A methionine on a helix of the target, an addiction module antidote protein from Pseudomonadota, presents a hydrophobic side chain to the antibody Fv. Several glutamates follow it along the helix, and the target's C-terminal segment also forms part of the site.

Target sequence: MTVTTREFDAARYLKNEKMMAMYLETVLEEGTTAEFIQALNTVARAKGMSELAEKTGIGRESLYKTLSSEKPRFDTILKIISALGLSLSINAKDAVA

Starting Fv: VH: QVQLQESGPGLVKPSETLSLTCTVSGFLSTRHYYHWVRQAPGKGLEWLGVISTSGFTNYNTPFTSRLTISVDTSKNQFSLKLSSVTAADTAVYYCARGYRRYISHWGQGTLVTVSS VL: EIVLTQSPDFQSVTPKEKVTITCRASQSVSDYLHWYQQKPDQSPKLLIPHALFLASGIPSRFSGSGSGTDFTLTINSLEAEDAATYYCQQKQSRPWTFGQGTKLEIK

Computed backbone of the complex, before any changes:
Amino acid sequence: MTVTTREFDAARYLKNEKMMAMYLETVLEEGTTAEFIQALNTVARAKGMSELAEKTGIGRESLYKTLSSEKPRFDTILKIISALGLSLSINAKDAVA
Amino acid sequence: QVQLQESGPGLVKPSETLSLTCTVSGFLSTRHYYHWVRQAPGKGLEWLGVISTSGFTNYNTPFTSRLTISVDTSKNQFSLKLSSVTAADTAVYYCARGYRRYISHWGQGTLVTVSS
Amino acid sequence: EIVLTQSPDFQSVTPKEKVTITCRASQSVSDYLHWYQQKPDQSPKLLIPHALFLASGIPSRFSGSGSGTDFTLTINSLEAEDAATYYCQQKQSRPWTFGQGTKLEIK
Repeated sequence: MTVTTREFDAARYLKNEKMMAMYLETVLEEGTTAEFIQALNTVARAKGMSELAEKTGIGRESLYKTLSSEKPRFDTILKIISALGLSLSINAKDAVA
Repeated sequence: QVQLQESGPGLVKPSETLSLTCTVSGFLSTRHYYHWVRQAPGKGLEWLGVISTSGFTNYNTPFTSRLTISVDTSKNQFSLKLSSVTAADTAVYYCARGYRRYISHWGQGTLVTVSS
Repeated sequence: EIVLTQSPDFQSVTPKEKVTITCRASQSVSDYLHWYQQKPDQSPKLLIPHALFLASGIPSRFSGSGSGTDFTLTINSLEAEDAATYYCQQKQSRPWTFGQGTKLEIK
């Protein structure tokens, strides 16, 4: 993956929802599923796992397990994204042209 | 790391067709987009066009009548044909791979000279 | 078509100095502005995708800033190996366009 932020450098870029969204979108487009989950883990830890647990209604240990999993449940991932103040969108790939 | 390698004739006569092939290591990926970019001697970078593995293309406006980019996924190749060339088409031609918004990997480039 | 105008076209620089290169877009490109480095007789290399993110393997002395129409590439302590031509590129909208380039040479 060509656009990767090391864990400690990621905190510098996660000051607001716009930068966080750009980071996650870039990793989703360019990386593997595992790399996206790692990026999401980095964001979640920077924002606070206890607060995320409250917002999602998911236990803290379950959040840690999901964010360290190679094949996490997609419904859990969507809840985490929503709790971070973000949303997903789908775009046609041929629009690159 | 992916590698891209341009190949084709380095000398082309005016009014003929410039034809280049880019060979990509591994496989052509549906997650990526494949570009041609050129650079005239001493000048800047000029984007020519892009192709997806499904064959969808987009060309820079000045080249729409002369440029064809094609892809052969079974050979891990994509190609460029530029018709009716003149001396103004003399340049180093790069093939490249990128994502939706930018280019991540470039070939080494090949000089094509248009001369009598 | 979105025109990218770089400043300066050319700069003669001293090692260890801070160097700033600008790129101005004729209309907003949001954060879809990217920087490339091209050393003499070499292919371009990705430096900073999305205005702000350092590409893998690029030294931390490089940084980018800006959004919308005004963007800056900074080299915080110039090394001799940084002598190169730098290009900005956008893909907010078609066609893909590059700036005209900024050439840095060592004094």

All structures and binding outcomes here are computed predictions, not measurements. Antibody residues are marked HC (heavy chain) or LC (light chain) and numbered sequentially along each chain; unmarked residues belong to the target. The parent sequence is the best design at each step.

## Variant 1: LC 31

LC Asp31→Phe replaces a CDR-L1 residue that forms a salt bridge with Lys18 and touches Met22. The variant scores above the start and becomes the parent sequence. The ring lies against Lys18, Met19 and Met22, and LC Tyr32 gains a hydrogen bond to Glu25. Covering these nonpolar surfaces probably outweighs the lost charge pair.

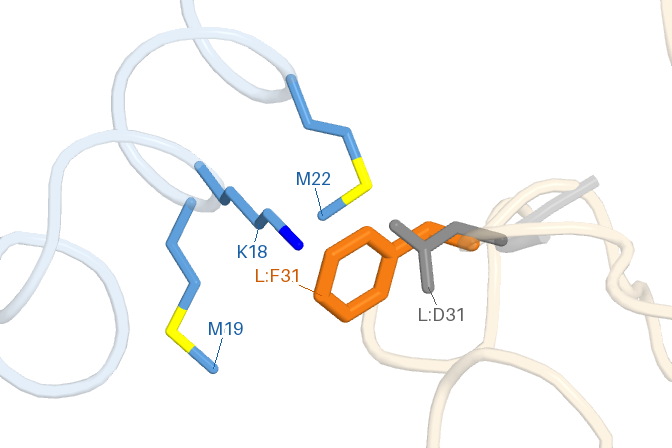
LC Asp31→Phe, with the old side chain gray, the new one orange, and target Lys18, Met19 and Met22 blue. Throughout, dashed lines are the polar contacts of just the one model drawn; the text counts only contacts that most of the models share.

## Variant 2: HC 33 and 56

HC Tyr33→Phe + HC Phe56→Trp alters a tyrosine that hydrogen-bonds to the Lys93 backbone and touches Ala97, and a ring resting on Asp94. The modelled interaction gets weaker. Packing persists, but the pose shifts, and both the Lys93 bond and the LC Tyr32 bond to Glu25 disappear. The missing hydroxyl or the larger ring could be responsible.

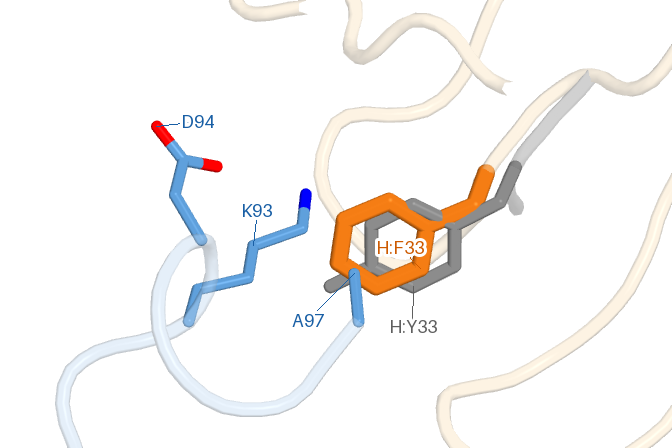
HC Tyr33→Phe with target Lys93, Asp94 and Ala97.

## Variant 3: HC 100

HC Arg100→Phe replaces a CDR-H3 residue that pairs with Glu25, touches Val96 and bonds through its backbone to Glu29. The replacement is expected to hurt. Phenylalanine instead meets Asp94 and Ala97 in a shifted pose, suggesting that a rigid nonpolar ring fits poorly beside the glutamates.

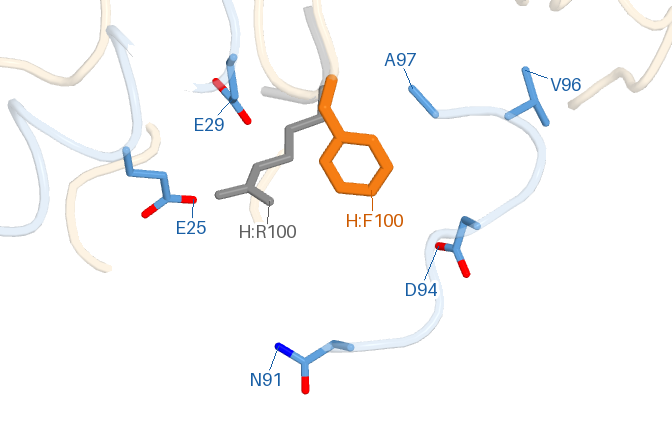
HC Arg100→Phe with target Glu25, Glu29, Asp94, Val96 and Ala97.

## Variant 4: HC 31

HC Arg31→Phe changes a CDR-H1 side chain hydrogen-bonded to the backbone of Leu28, Glu29 and Gly31. It scores below the parent sequence. The ring only grazes Lys93. Arginine probably caps the exposed carbonyls at the helix end, which phenylalanine cannot do.

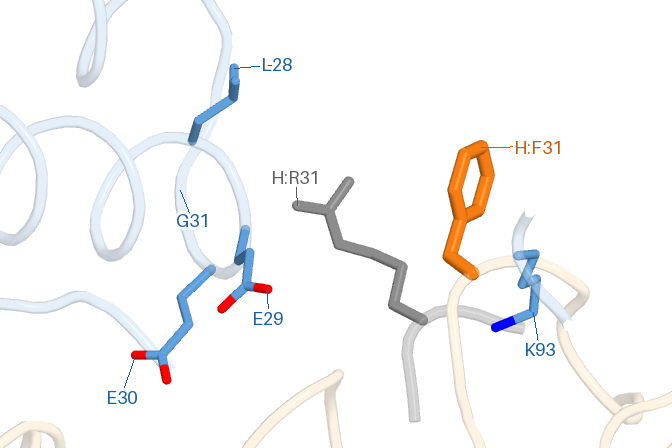
HC Arg31→Phe with target Leu28, Glu29, Gly31 and Lys93.

## Variant 5: HC 56

HC Phe56→His exchanges the CDR-H2 ring lying against Asp94. Predicted binding is about the same, and the parent sequence stays. Histidine keeps that contact, so a more polar ring appears acceptable.

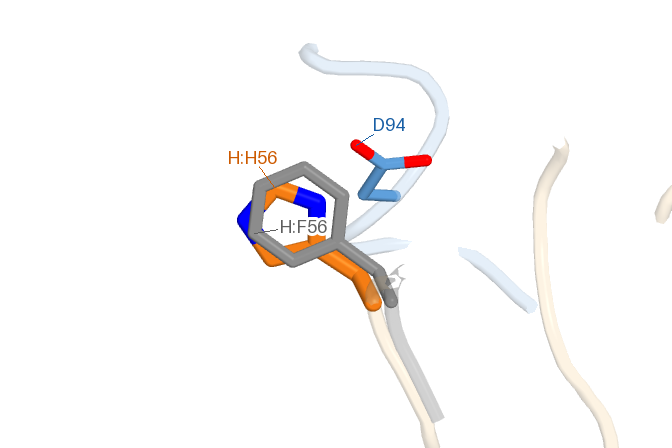
HC Phe56→His with target Asp94.

## Variant 6: HC 56 and 100

HC Phe56→Arg + HC Arg100→Lys replaces the ring on Asp94 and the arginine engaging Glu25, Glu29 and Val96. The pair scores about level with the parent sequence and is not kept. The new arginine touches Ala95, while lysine only brushes Glu29 and Ala97. The Glu25 salt bridge seems dispensable, unless one replacement offsets the other.

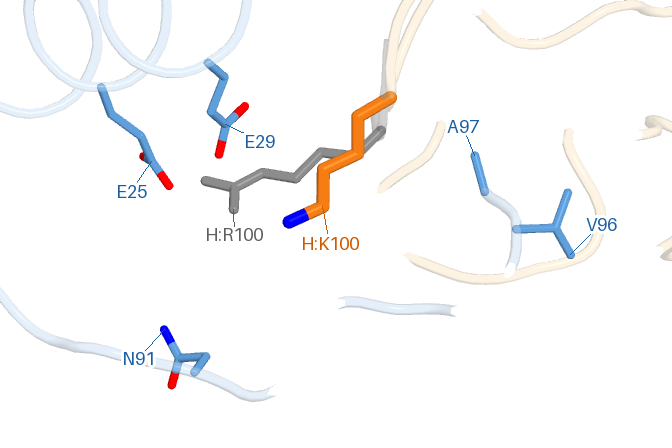
HC Arg100→Lys with target Glu25, Glu29, Val96 and Ala97.

## Variant 7: HC 33

HC Tyr33→Lys replaces the CDR-H1 ring that rests on Lys93 and Ala97 and bonds to the Lys93 backbone. The modelled interaction gets far weaker. No reliable pose emerges, so the new contacts are unknown. Losing the ring while placing a positive charge near Lys93 is a plausible cause.

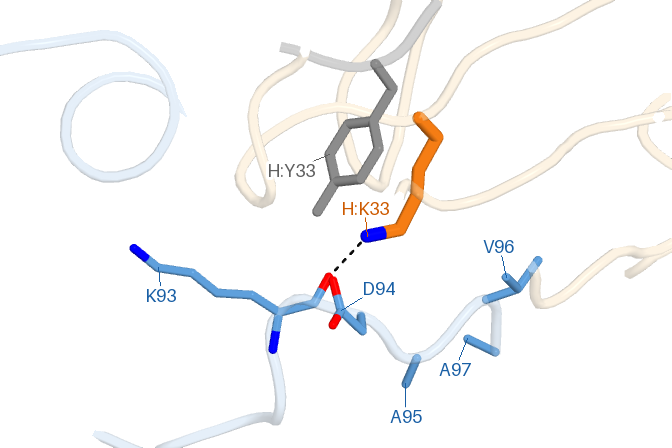
HC Tyr33→Lys with target Lys93 through Ala97.

## Variant 8: LC 55

LC Ala55→Gln lengthens a CDR-L2 residue in marginal contact with Thr4. Little change is predicted, and alanine stays. Glutamine merely skims Arg6, probably too peripheral a contact to matter.

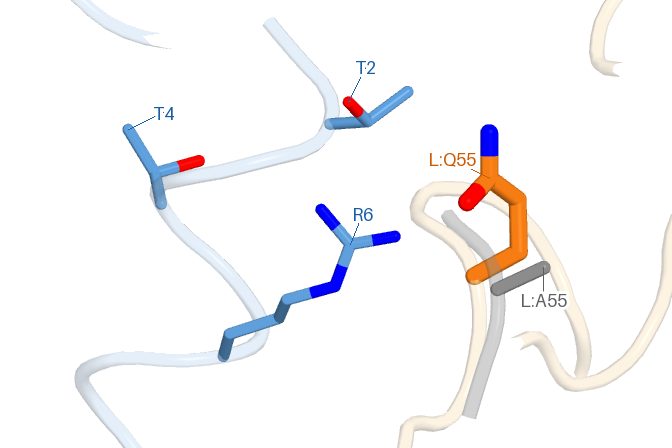
LC Ala55→Gln with target Thr2, Thr4 and Arg6.

## Variant 9: HC 30

HC Thr30→Asp alters a residue whose backbone hydrogen-bonds to Lys93. The modelled interaction holds steady, leaving the parent sequence in place. Aspartate retains the bond and adds a salt bridge to Lys93, whose benefit may be cancelled by the cost of shedding water.

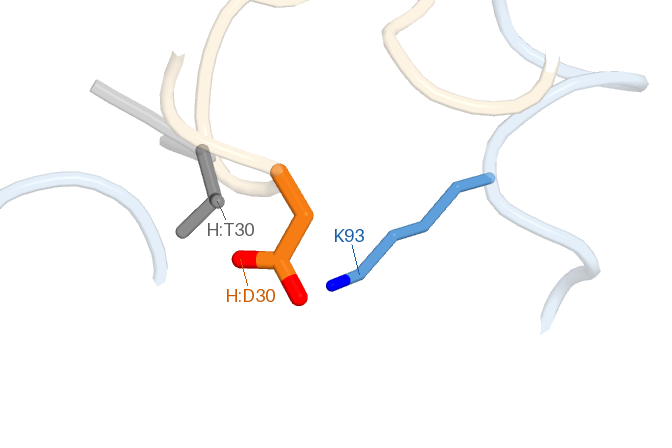
HC Thr30→Asp with target Lys93.

## Variant 10: LC 32

LC Tyr32→Phe removes the hydroxyl that bonds to Glu25. This is expected neither to help nor to hurt, and is not carried forward. The ring now lies on Met22; either this compensates or the bond contributes little.

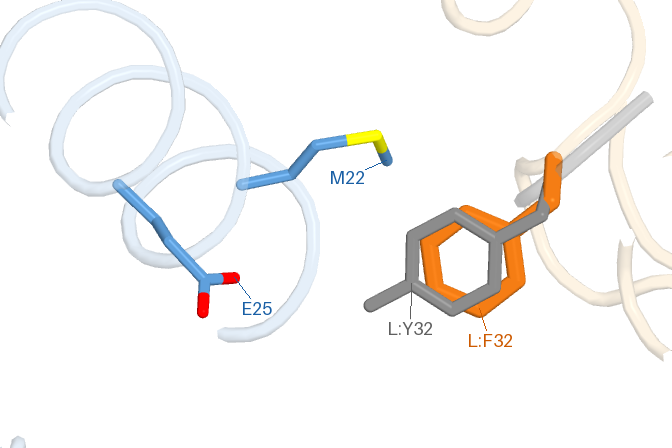
LC Tyr32→Phe with target Met22 and Glu25.

## Variant 11: LC 53

LC Phe53→Val shrinks a CDR-L2 side chain touching Phe8, Met22 and Tyr23. The modelled interaction gets stronger, making this the parent sequence. Valine meets Met22, Tyr23 and Thr26, and the pose shifts. The heavy chain gains packing on Val96 and a bond from HC Ser52 to the Ala95 backbone, while losing the HC Tyr33 bond to Lys93, the HC Phe56 contact with Asp94 and the Glu25 salt bridge. The smaller side chain may let the whole Fv settle more favorably.

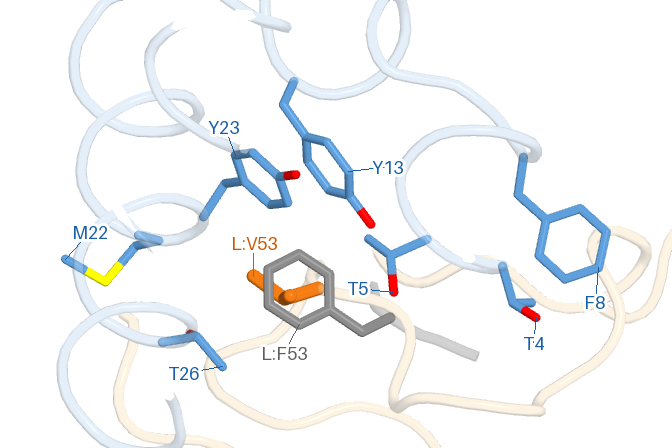
LC Phe53→Val with target Phe8, Tyr13, Met22, Tyr23 and Thr26.

## Variant 12: HC 51 and LC 52

HC Ile51→Tyr + LC Leu52→Phe enlarges an isoleucine that scarcely reaches Val96 and a leucine resting on Tyr13 and Met19. The variant scores far below the parent sequence. Phenylalanine adds Met22, but tyrosine finds no stable target partner. HC Val50 and HC Ser52 lose their hold on Val96, although new bonds form to Lys93 and Asp94. Bulk at either position may disturb the fit.

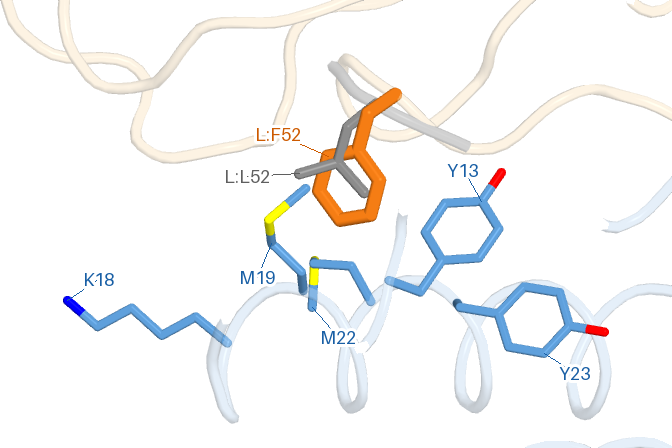
LC Leu52→Phe with target Tyr13, Met19 and Met22.

## Variant 13: HC 99

HC Tyr99→Phe modifies a CDR-H3 ring lying across Glu29 and Glu30. Predicted binding is essentially unchanged, and tyrosine stays. Both contacts persist, suggesting that the ring matters more than its hydroxyl.

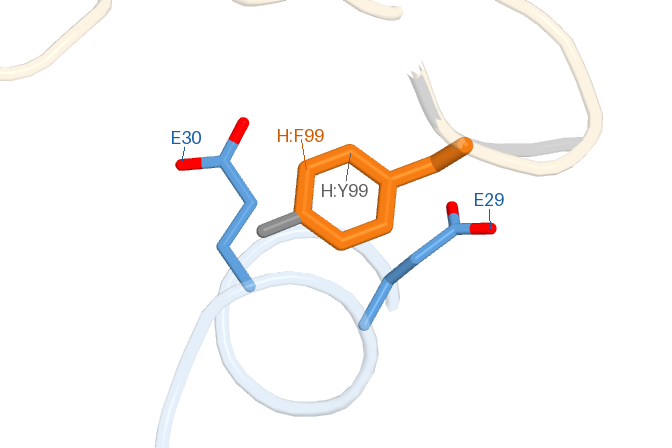
HC Tyr99→Phe with target Glu29 and Glu30.

## Variant 14: HC 102 and LC 52

HC Tyr102→Met + LC Leu52→Tyr replaces a hydrogen-bond partner of Glu30 and the leucine on Tyr13 and Met19. Together they are expected to hurt greatly. Both positions keep their packing, but the Glu30 bond goes, as does the HC Ser52 bond to Ala95. The lost hydroxyl may matter, and an aromatic at LC 52 again accompanies a large drop, but neither effect is isolated.

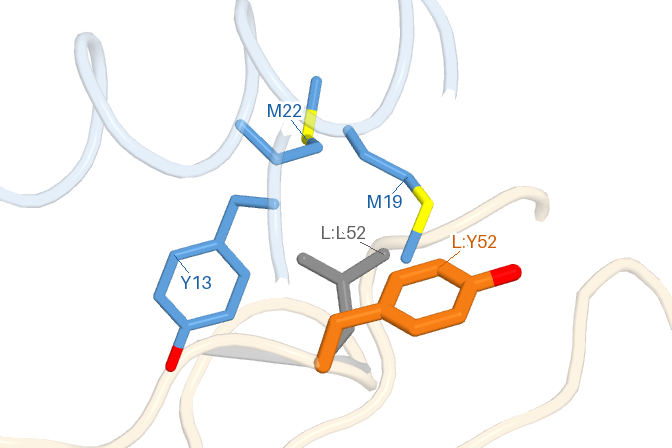
LC Leu52→Tyr with target Tyr13, Met19 and Met22.

## Variant 15: HC 56

HC Phe56→Ser removes a ring that now touches Ala95 and Val96. The variant roughly ties with the parent sequence and is set aside. Serine reaches the same residues, so bulk seems unnecessary here.

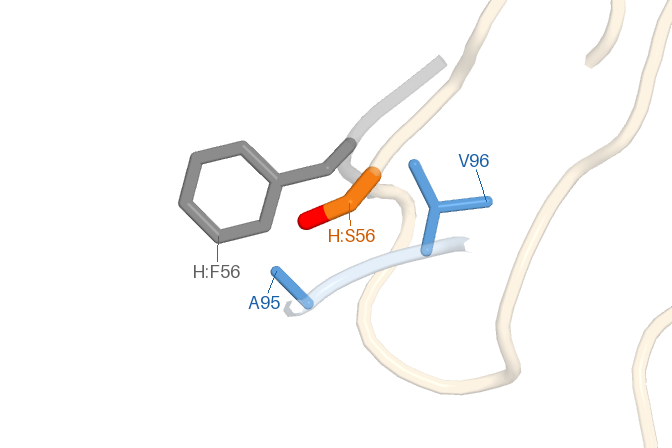
HC Phe56→Ser with target Ala95 and Val96.

## Variant 16: HC 52 and 100

HC Ser52→Leu + HC Arg100→Thr replaces a serine that bonds to the Ala95 backbone and touches Val96, and an arginine now only brushing Glu29 and Ala97. The pair scores above the parent sequence and is carried forward. Leucine sits against Lys93 and Ala97, while threonine touches Val96 and bonds to Glu29 through both backbone and side chain. Added nonpolar packing and a short, well-placed donor may each contribute.

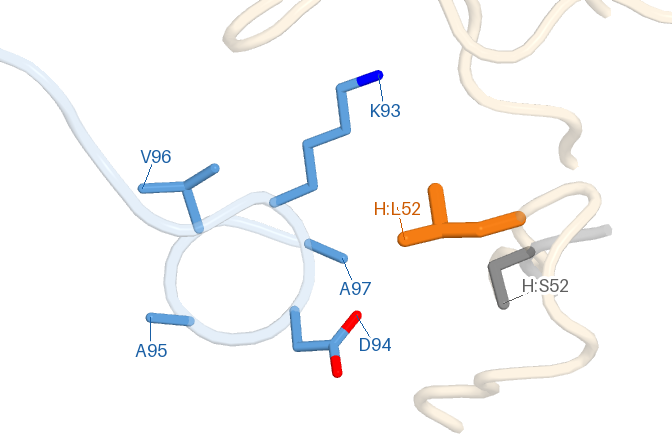
HC Ser52→Leu with target Lys93 through Ala97.

## Variant 17: HC 99 and LC 53

HC Tyr99→Phe + LC Val53→Met changes the ring on Glu29 and Glu30 and the valine now touching Tyr13, Met22 and Thr26. The modelled interaction gets weaker. Methionine adds Tyr23, but hydrogen bonds from LC Leu54 to Tyr13 and from LC Trp96 to Ala97 are lost. Since HC Tyr99→Phe alone is neutral in an earlier parent sequence, the longer methionine is the likelier cause.

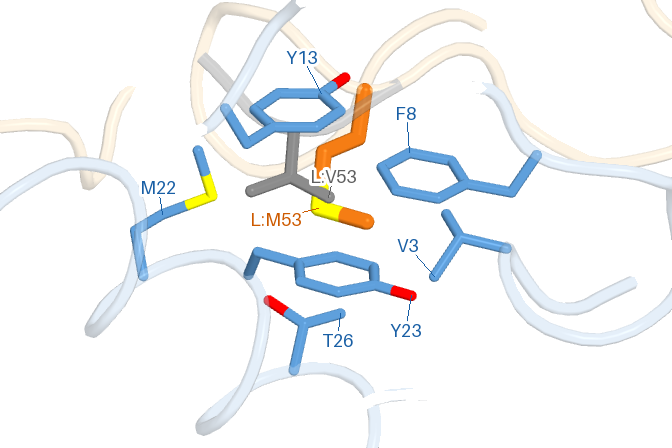
LC Val53→Met with target Tyr13, Met22, Tyr23 and Thr26.

## Variant 18: HC 52 and 101

HC Leu52→Ile + HC Arg101→Lys alters the leucine on Lys93 and Ala97 and an arginine at the fringe of Glu29. This variant scores below the parent sequence. Isoleucine meets Asp94 instead, lysine has no consistent target contact, and light-chain bonds to Arg6 and Ala97 disappear, though others form to Lys93 and Glu25. Isoleucine's branching may fit less well, or the arginine may support its loop.

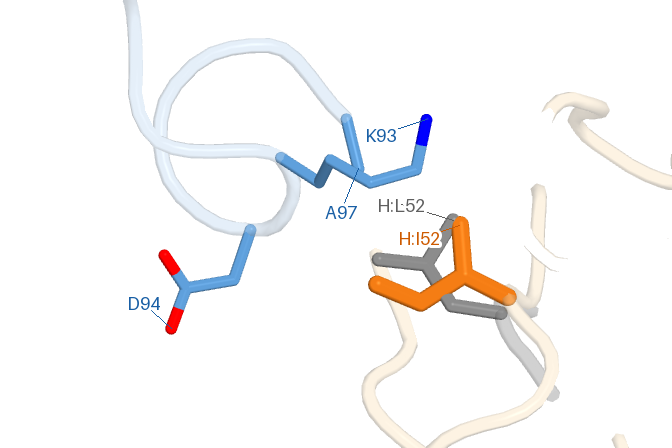
HC Leu52→Ile with target Lys93, Asp94 and Ala97.

## Final design and target preferences

The best design is variant 16, which carries LC Asp31→Phe + LC Phe53→Val + HC Ser52→Leu + HC Arg100→Thr. It scores far above the start, with a confidently predicted interface.

Final Fv: VH: QVQLQESGPGLVKPSETLSLTCTVSGFLSTRHYYHWVRQAPGKGLEWLGVILTSGFTNYNTPFTSRLTISVDTSKNQFSLKLSSVTAADTAVYYCARGYTRYISHWGQGTLVTVSS VL: EIVLTQSPDFQSVTPKEKVTITCRASQSVSFYLHWYQQKPDQSPKLLIPHALVLASGIPSRFSGSGSGTDFTLTINSLEAEDAATYYCQQKQSRPWTFGQGTKLEIK

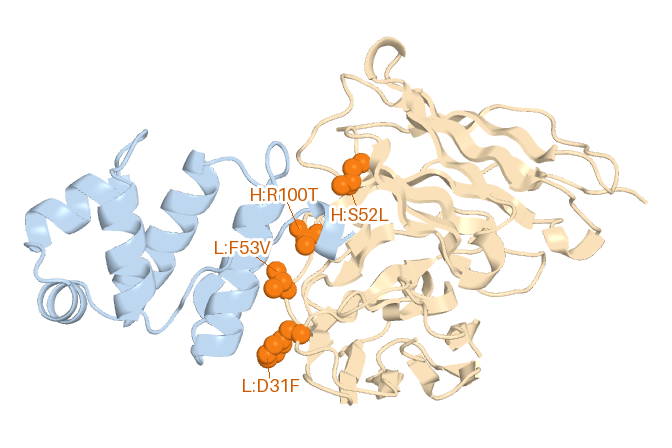
The final complex, with the target pale blue, the binder pale orange and side chains that differ from the start as orange spheres.

Around Met22, the predictions favor hydrophobic side chains of suitable size: phenylalanine at LC 31, leucine at LC 52 and compact valine at LC 53. At the acidic helix end they favor hydrogen-bond donors, namely HC Arg31 and, on evidence from paired replacements, HC Thr100 and HC Tyr102, alongside a ring at HC 99. HC Tyr33 and HC Leu52 hold the C-terminal segment, while HC 56 tolerates varied side chains.

The predictions disfavor lysine at HC 33, phenylalanine at HC 31 or HC 100, larger residues at LC 53 and possibly aromatics at LC 52. Overall, they favor close fit and well-placed hydrogen bonds over adding or preserving salt bridges.